Student: What surface of the target does this binder cover?

Tutor: The target is a CRISPR-associated protein from Bacteroidota, possibly a single domain of it. The 93-residue minibinder lies mainly along one of its helices, where nonpolar side chains sit among charged and polar ones, and reaches a neighboring loop and strand.

Student: The target sequence is MLLNLSNHPSANWSAEQTNAACNRWGGVEDLPFPQIPPTWTTDEVELLAEQYVVKIRQLNPLAVHLMGELTFCFSLVAKLQQIGISCVASTTQRNTIDNPDGTKIASFRFVLFRHFAELYPR

The starting binder is QSAFGMLSAGEVELFKRVAERFIRRRLAAGDTAASFERLLAAAERAYAYVRRKMREGEYTPEEYHFLVIQAAINEYMIIRAREVAERLAREEQ

Modelled complex:
Amino acid sequence: MLLNLSNHPSANWSAEQTNAACNRWGGVEDLPFPQIPPTWTTDEVELLAEQYVVKIRQLNPLAVHLMGELTFCFSLVAKLQQIGISCVASTTQRNTIDNPDGTKIASFRFVLFRHFAELYPR
Amino acid sequence: QSAFGMLSAGEVELFKRVAERFIRRRLAAGDTAASFERLLAAAERAYAYVRRKMREGEYTPEEYHFLVIQAAINEYMIIRAREVAERLAREEQ
């Protein structure tokens, strides 16, 4: 299964995104993205990432979908890649729809899951 | 109350292995006693934050169990980071 570590519950994903995840990884389970207090140092963020490594190893996913606060995401991707767990993000296309009353709305369409680059290549 | 008593033996073994790998990587990178003192302070703040969340929030059993794991890792790191910082401080003198 794909582990969705983001603040966008998989129940709210488009059929296109859900189908893409199911086709590649056999299903989706959610793990809410943590709140990262703005006063936390790098050490606190690193420790939190270690805690999430423990949880992710217990869940044993094929891949982790990771979307959120950049410093935590960078730390966690590095740690997961070192233990052979693939990390992906989702990409979207922004479209603007013009309403008859002259207002505009943005719509966002899932495009693909993109792998994070390997941070420790060999 | 220690979070360790709320975890299985397998969970304790796993989080200790993860925490010790983290310590070893910092030692291999040449981290000093001062670096581990900063890690200790960070673990103390993170532990307090997690314990406050455990007291003040409402959680599913799975969510609460994960908070227990987080508390346990921070508690373990407080102990271990202090030990390592003290050892390194003696060696640096």
């Amino acid at each position: 299964m794909l582990l969705n570590l983001s603040n966008h519950p998989s129940a709210n994903w488009s059929a296109e995104q859900t189908n893409a995840a199911c086709n590649r990884w056999g299903g989706v389970e959610d793990l809410p993205f943590p709140q990262i207090p703005p006063t936390w140092t790098t050490d606190e963020v690193e420790l939190l990432a270690e805690q999430y490594v423990v949880k992710i190893r217990q869940l044993n996913p094929l891949a982790v979908h990771l979307m959120g606060e950049l410093t935590f995401c960078f730390s966690l991707v590095a740690k997961l890649q070192q233990i052979g767990i693939s990390c992906v993000a989702s990409t979207t296309q922004r479209n603007t729809i013009d309403n008859p009353d002259g207002t505009k709305i943005a719509s966002f369409r899932f495009v693909l899951f993109r792998h994070f680059a390997e941070l420790y290549p060999r | 109350q220690s979070a360790f008593g709320m975890l299985s033996a397998g969970e304790v073994e796993l989080f200790k292995r993860v925490a010790e790998r983290f310590i070893r990587r910092r030692l291999a990178a040449g981290d000093t006693a001062a670096s581990f003192e900063r890690l200790l302070a960070a673990a103390e703040r993170a532990y307090a934050y997690v314990r406050r969340k455990m007291r003040e929030g409402e959680y599913t059993p799975e969510e609460y169990h994960f908070l227990v794991i987080q508390a346990a890792i921070n508690e373990y790191m407080i102990i271990r980071a202090r030990e390592v910082a003290e050892r390194l401080a003696r060696e640096e003198q």

How should I read the comparisons?

Tutor: Every structure, gain, loss and tie here is computed rather than measured. Each trial alters the incumbent, the best design so far, and is judged against it.

Student: What comes of R to N at position 25 with F to N at position 66?

Tutor: The pair underperforms badly in silico, with no reliable pose. Binder R25 only grazes target Q82, whereas F66 nestles against target L31, Q51, Y52 and K55. Losing that ring seems the likelier cause, though neither substitution is isolated.

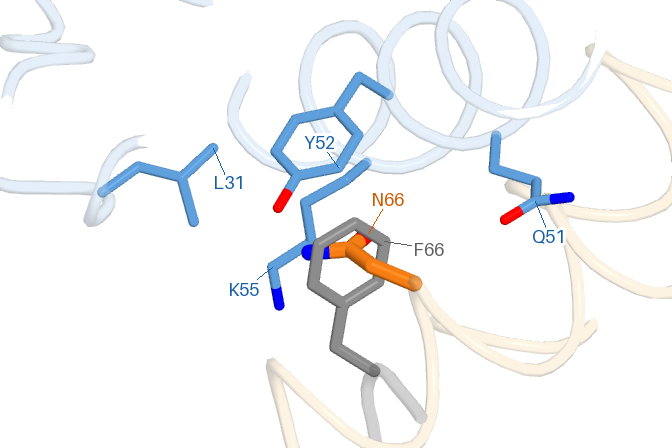
F to N at position 66, overlaid on the incumbent's pose, with the old side chain gray, the new orange, and target L31, Q51, Y52 and K55 blue. Each close-up shows one of several predicted models, with close polar atoms joined by dashes; the discussion ignores those that don't recur across predictions.

Student: And E to K at position 62 with F to N at position 66?

Tutor: The modelled interaction gets far weaker, and the binder's placement is uncertain. Besides the ring, it gives up E62's salt bridge to target K55, which a lysine could repel.

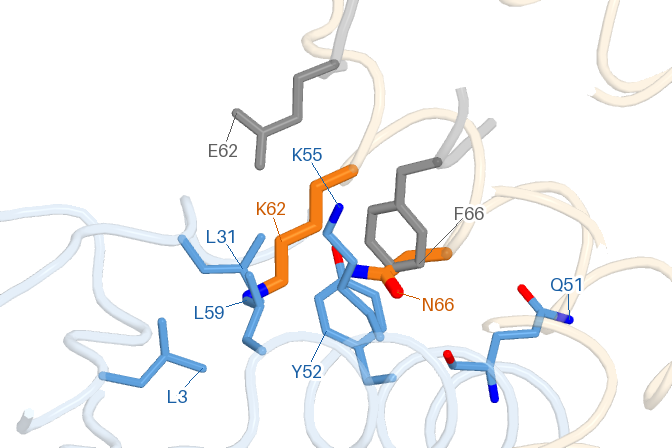
E to K at position 62 and F to N at position 66, overlaid on the incumbent's pose near target Y52 and K55.

Student: What about F to I at position 15?

Tutor: That is predicted to boost binding greatly, and becomes the incumbent. Both side chains touch target V54 from the first helix. Elsewhere, binder V18, R21 and L39 gain contact with target V53, I83 and D43 respectively, while F66 leaves target L31 and N74 loses its hydrogen bond to target Q51. The helices may settle differently, but the local contact doesn't explain the gain.

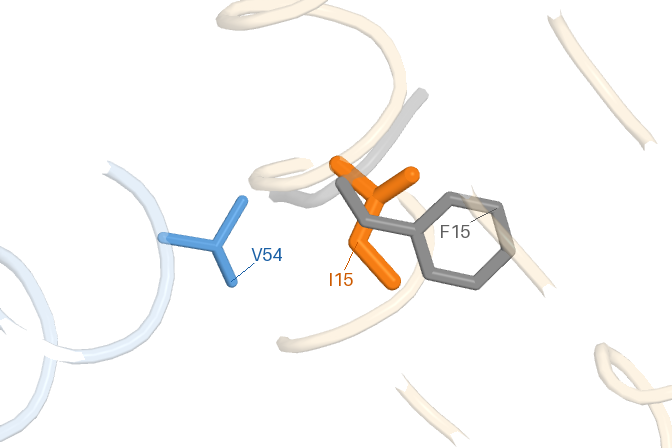
F to I at position 15, beside target V54.

Student: How does F to Y at position 22 fare?

Tutor: It is predicted to be harmless, and the incumbent stays. Either ring rests against target E46 and E50, so the hydroxyl apparently adds little. Target Q51 trades its contact with binder F66 for a hydrogen bond with N74.

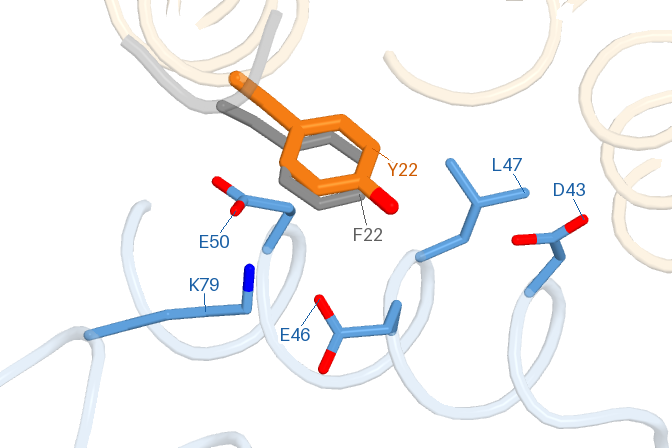
F to Y at position 22, near target E46, L47 and E50.

Student: What about F to Q at position 66 with I to Q at position 69?

Tutor: Together they are predicted to weaken binding severely, leaving no dependable pose. Binder F66 covers target Q51, Y52 and K55, and I69 meets target V54. Polar amides probably replace that nonpolar cover poorly.

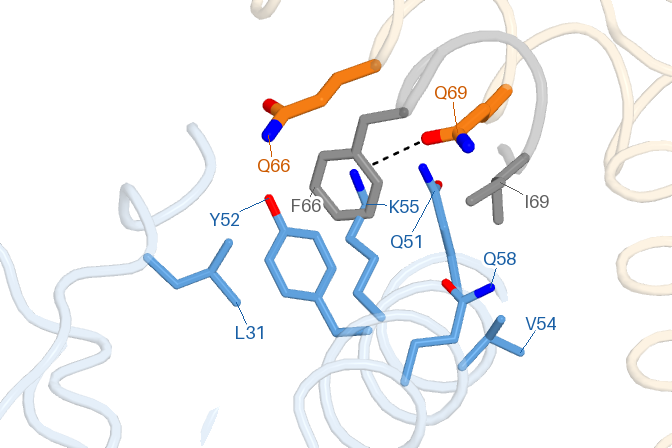
F to Q at position 66 and I to Q at position 69, near target Q51, Y52, V54 and K55.

Student: And Q to L at position 70?

Tutor: This trial underperforms heavily in silico, and the binder cannot be placed with confidence. Its Q70, on the third helix, lies against target Q51. Leucine lacks an amide, so I infer that this spot prefers a polar partner.

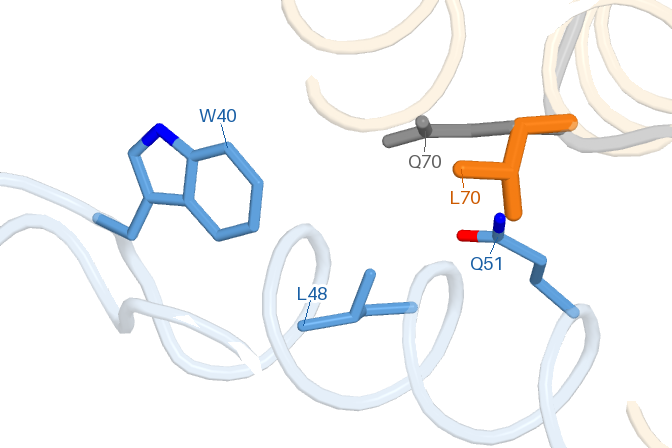
Q to L at position 70, overlaid on the incumbent's pose near target W40, L48 and Q51.

Student: What happens with I to V at position 15 and R to K at position 45?

Tutor: The modelled interaction gets much weaker, with no trustworthy pose. Valine may reach target V54 less well, and lysine may not reproduce arginine's salt bridge to target E44. Either conservative substitution could be responsible.

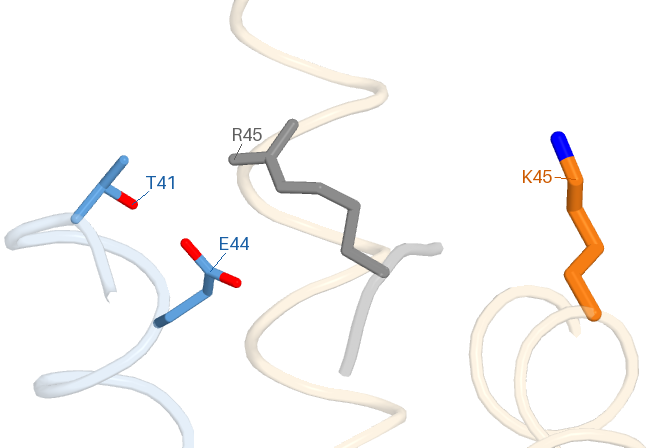
R to K at position 45, overlaid on the incumbent's pose near target T41 and E44.

Student: And F to R at position 22 with R to H at position 45?

Tutor: These are predicted to be very harmful, and no clear pose emerges. Arginine might seem suited to target E46 and E50, but it removes the ring lying against them. Histidine, shorter and mostly neutral, probably forfeits the bridge to target E44. Their separate costs are unknown.

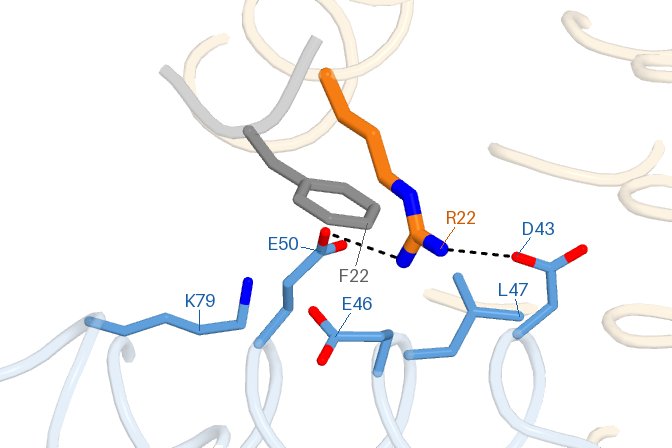
F to R at position 22, near target D43, E46 and E50.

Student: How about L to Y at position 14 with F to D at position 66?

Tutor: The combination is predicted to diminish binding sharply. Tyrosine keeps leucine's contacts with target V54 and R57. Aspartate forms a salt bridge with target K55 but abandons Q51 and Y52. Binder E11, I15 and V18 also lose contacts, suggesting a loosened first helix.

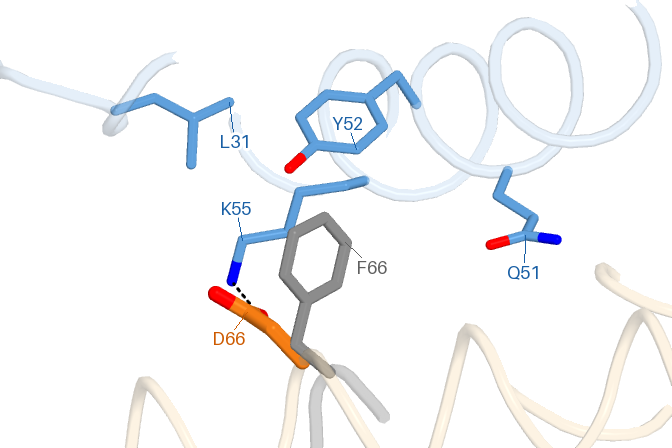
F to D at position 66, near target L31, Q51, Y52 and K55.

Student: What does I to Y at position 69 do?

Tutor: It underperforms by a wide margin in silico, without a credible pose. Isoleucine sits against target V54, where a longer ring with a polar tip may not fit.

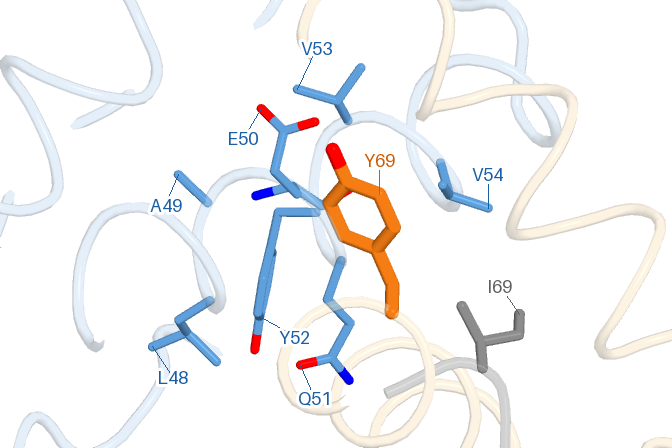
I to Y at position 69, overlaid on the incumbent's pose near target E50, Q51 and V54.

Student: And F to D at position 66 alone?

Tutor: It is predicted to weaken binding. The salt bridge to target K55 apparently cannot repay the lost contacts with Q51 and Y52, and binder E11 loses its hydrogen bond to target Q58. The drop is smaller than with tyrosine at position 14, suggesting that substitution adds harm in the pair.

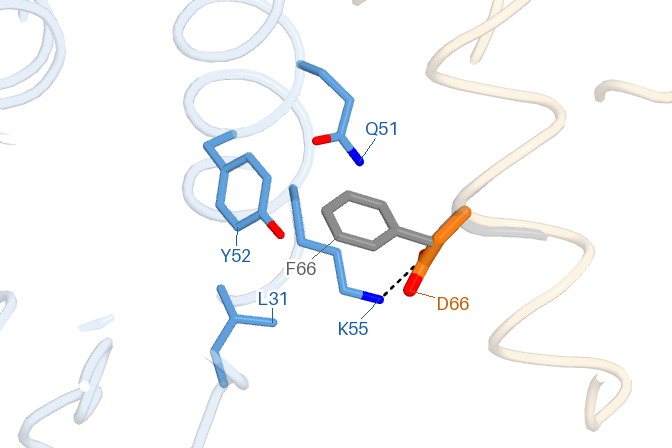
F to D at position 66, beside target Q51, Y52 and K55.

Student: What about A to M at position 19 with F to V at position 66?

Tutor: Here the modelled interaction gets far weaker. Methionine leans on target E50, which alanine hardly reaches. Valine keeps the backbone hydrogen bond to target Q51 but packs against K55 alone, and binder I73 loses target E50 and V54. Valine may be too small, though methionine could share the blame.

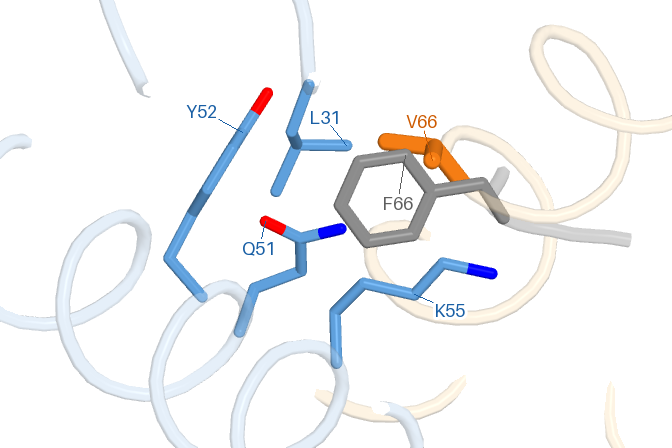
F to V at position 66, near target L31, Q51, Y52 and K55.

Student: And R to A at position 25 with I to F at position 73?

Tutor: This variant outperforms the incumbent in silico, and both substitutions carry forward. Alanine gives up contact with target Q82. Phenylalanine meets target E50, Q51 and V54 as isoleucine does, perhaps covering them more fully. Binder N74 regains its hydrogen bond to target Q51, while F66's backbone loses its own. Neither substitution can take sole credit.

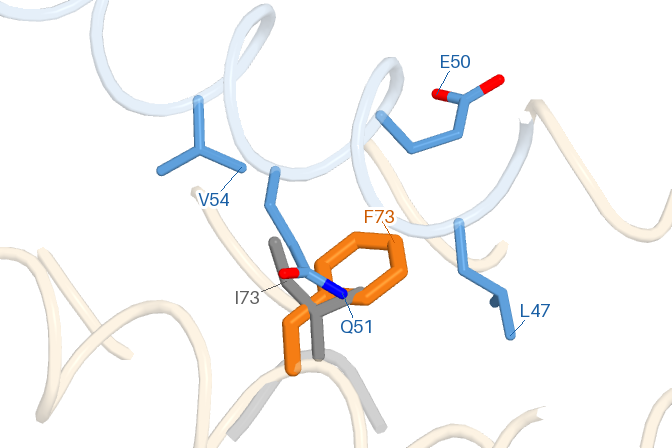
I to F at position 73, near target L47, E50, Q51 and V54.

Student: How do Q to N at position 1 and A to Q at position 46 fare?

Tutor: The modelled interaction is about unchanged, so neither is kept. Position 1 has no lasting target contact either way. Binder Q46 adds hydrogen bonds to target Q51 and the backbone of E44 and L48, but binder A42 and R45 stop packing against E44, possibly cancelling the benefit.

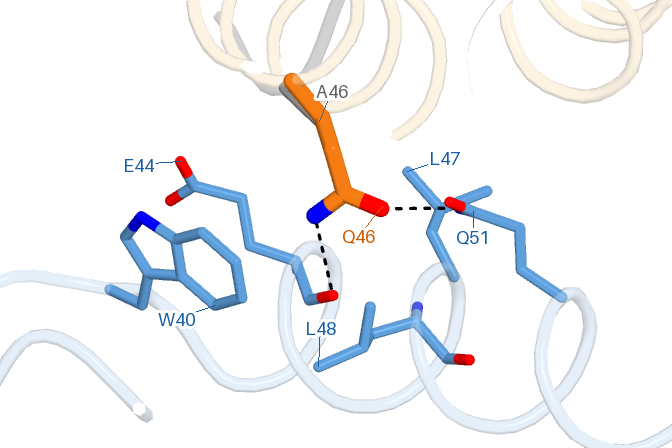
A to Q at position 46, near target E44, L48 and Q51.

Student: What about A to Y at position 43?

Tutor: That is predicted to be highly harmful. Alanine just brushes target L47, whereas tyrosine, in a different pose, touches target P121 and hydrogen-bonds to the backbone of L119. The original arrangement probably lacks room for the ring.

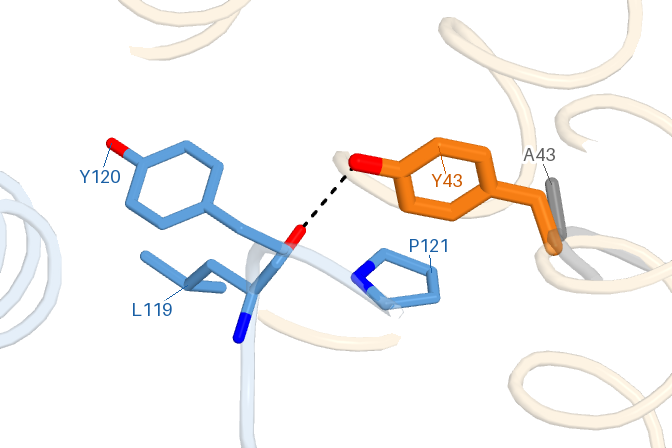
A to Y at position 43, with the old binder overlaid on the new pose near target L119, Y120 and P121.

Student: And N to F at position 74?

Tutor: It underperforms in silico. The ring reaches target L47 and L48 but sacrifices asparagine's hydrogen bond to Q51. Although binder Q70 now bonds to Q51, binder E11, F22 and F66 lose contacts. The added nonpolar surface seems not to compensate.

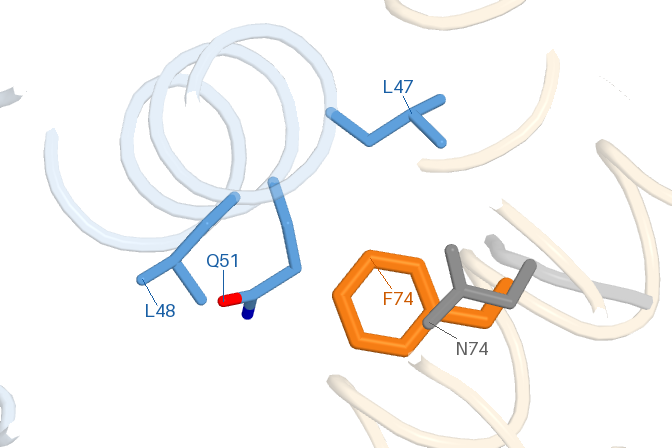
N to F at position 74, near target L47, L48 and Q51.

Student: What does I to F at position 15, the starting residue, do now?

Tutor: It is predicted to be harmless, and isoleucine stays. Both touch target V54, though binder E11 loses its hydrogen bond to target Q58. Isoleucine's earlier advantage seems to depend on context, since the binder now carries A25 and F73.

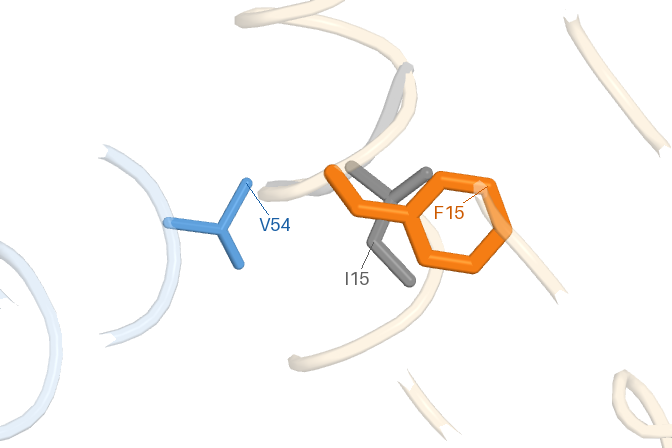
I to F at position 15, beside target V54.

Student: How about R to Y at position 26 with Y to M at position 49?

Tutor: The pair is predicted to diminish binding greatly, and the pose is unresolved. It removes both the salt bridge to target D43 and the ring against target P37 and W40. Either loss could matter.

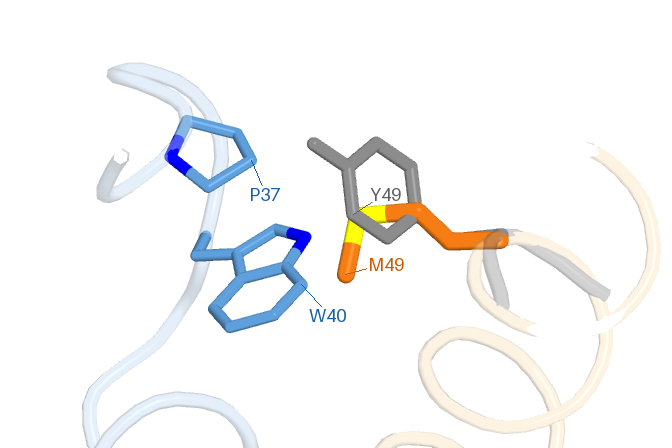
Y to M at position 49, overlaid on the incumbent's pose near target P37 and W40.

Student: And R to N at position 26 with Q to V at position 70?

Tutor: The modelled interaction gets much weaker, with no convincing placement. Asparagine has no charge to pair with target D43, and valine puts a nonpolar group beside target Q51. That echoes leucine at position 70, though this trial cannot separate the effects.

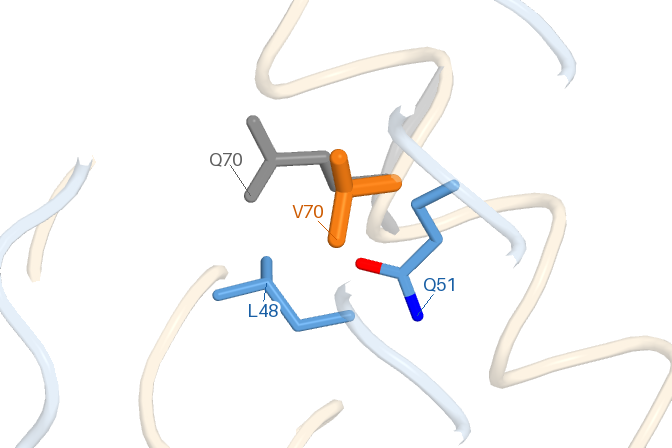
Q to V at position 70, overlaid on the incumbent's pose near target L48 and Q51.

Student: Which design is best overall?

Tutor: The one with F to I at position 15, R to A at position 25 and I to F at position 73, which far outperforms the start in silico. Its sequence is QSAFGMLSAGEVELIKRVAERFIRARLAAGDTAASFERLLAAAERAYAYVRRKMREGEYTPEEYHFLVIQAAFNEYMIIRAREVAERLAREEQ

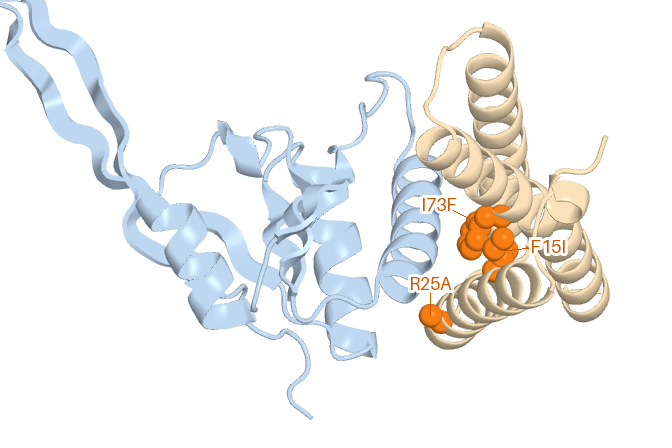
The whole final complex, with the target pale blue, the binder pale orange, and side chains that differ from the start as orange spheres.

Student: So what does this target want from a binder?

Tutor: The predictions favor nonpolar cover over the target helix from E50 to K55. On the binder, that means phenylalanine at 66, isoleucine at 69, leucine at 14, isoleucine or phenylalanine at 15 depending on context, and phenylalanine at 73, seen only alongside alanine at 25. Either phenylalanine or tyrosine serves at 22, while amides at 70 and 74 suit target Q51.

They also favor keeping binder R26 and R45 opposite target D43 and E44, and binder Y49 against target P37 and W40, though that evidence comes from paired substitutions. They disfavor small or polar replacements at 66, tyrosine's bulk at 43 or 69, and nonpolar residues in place of the amides at 70 and 74.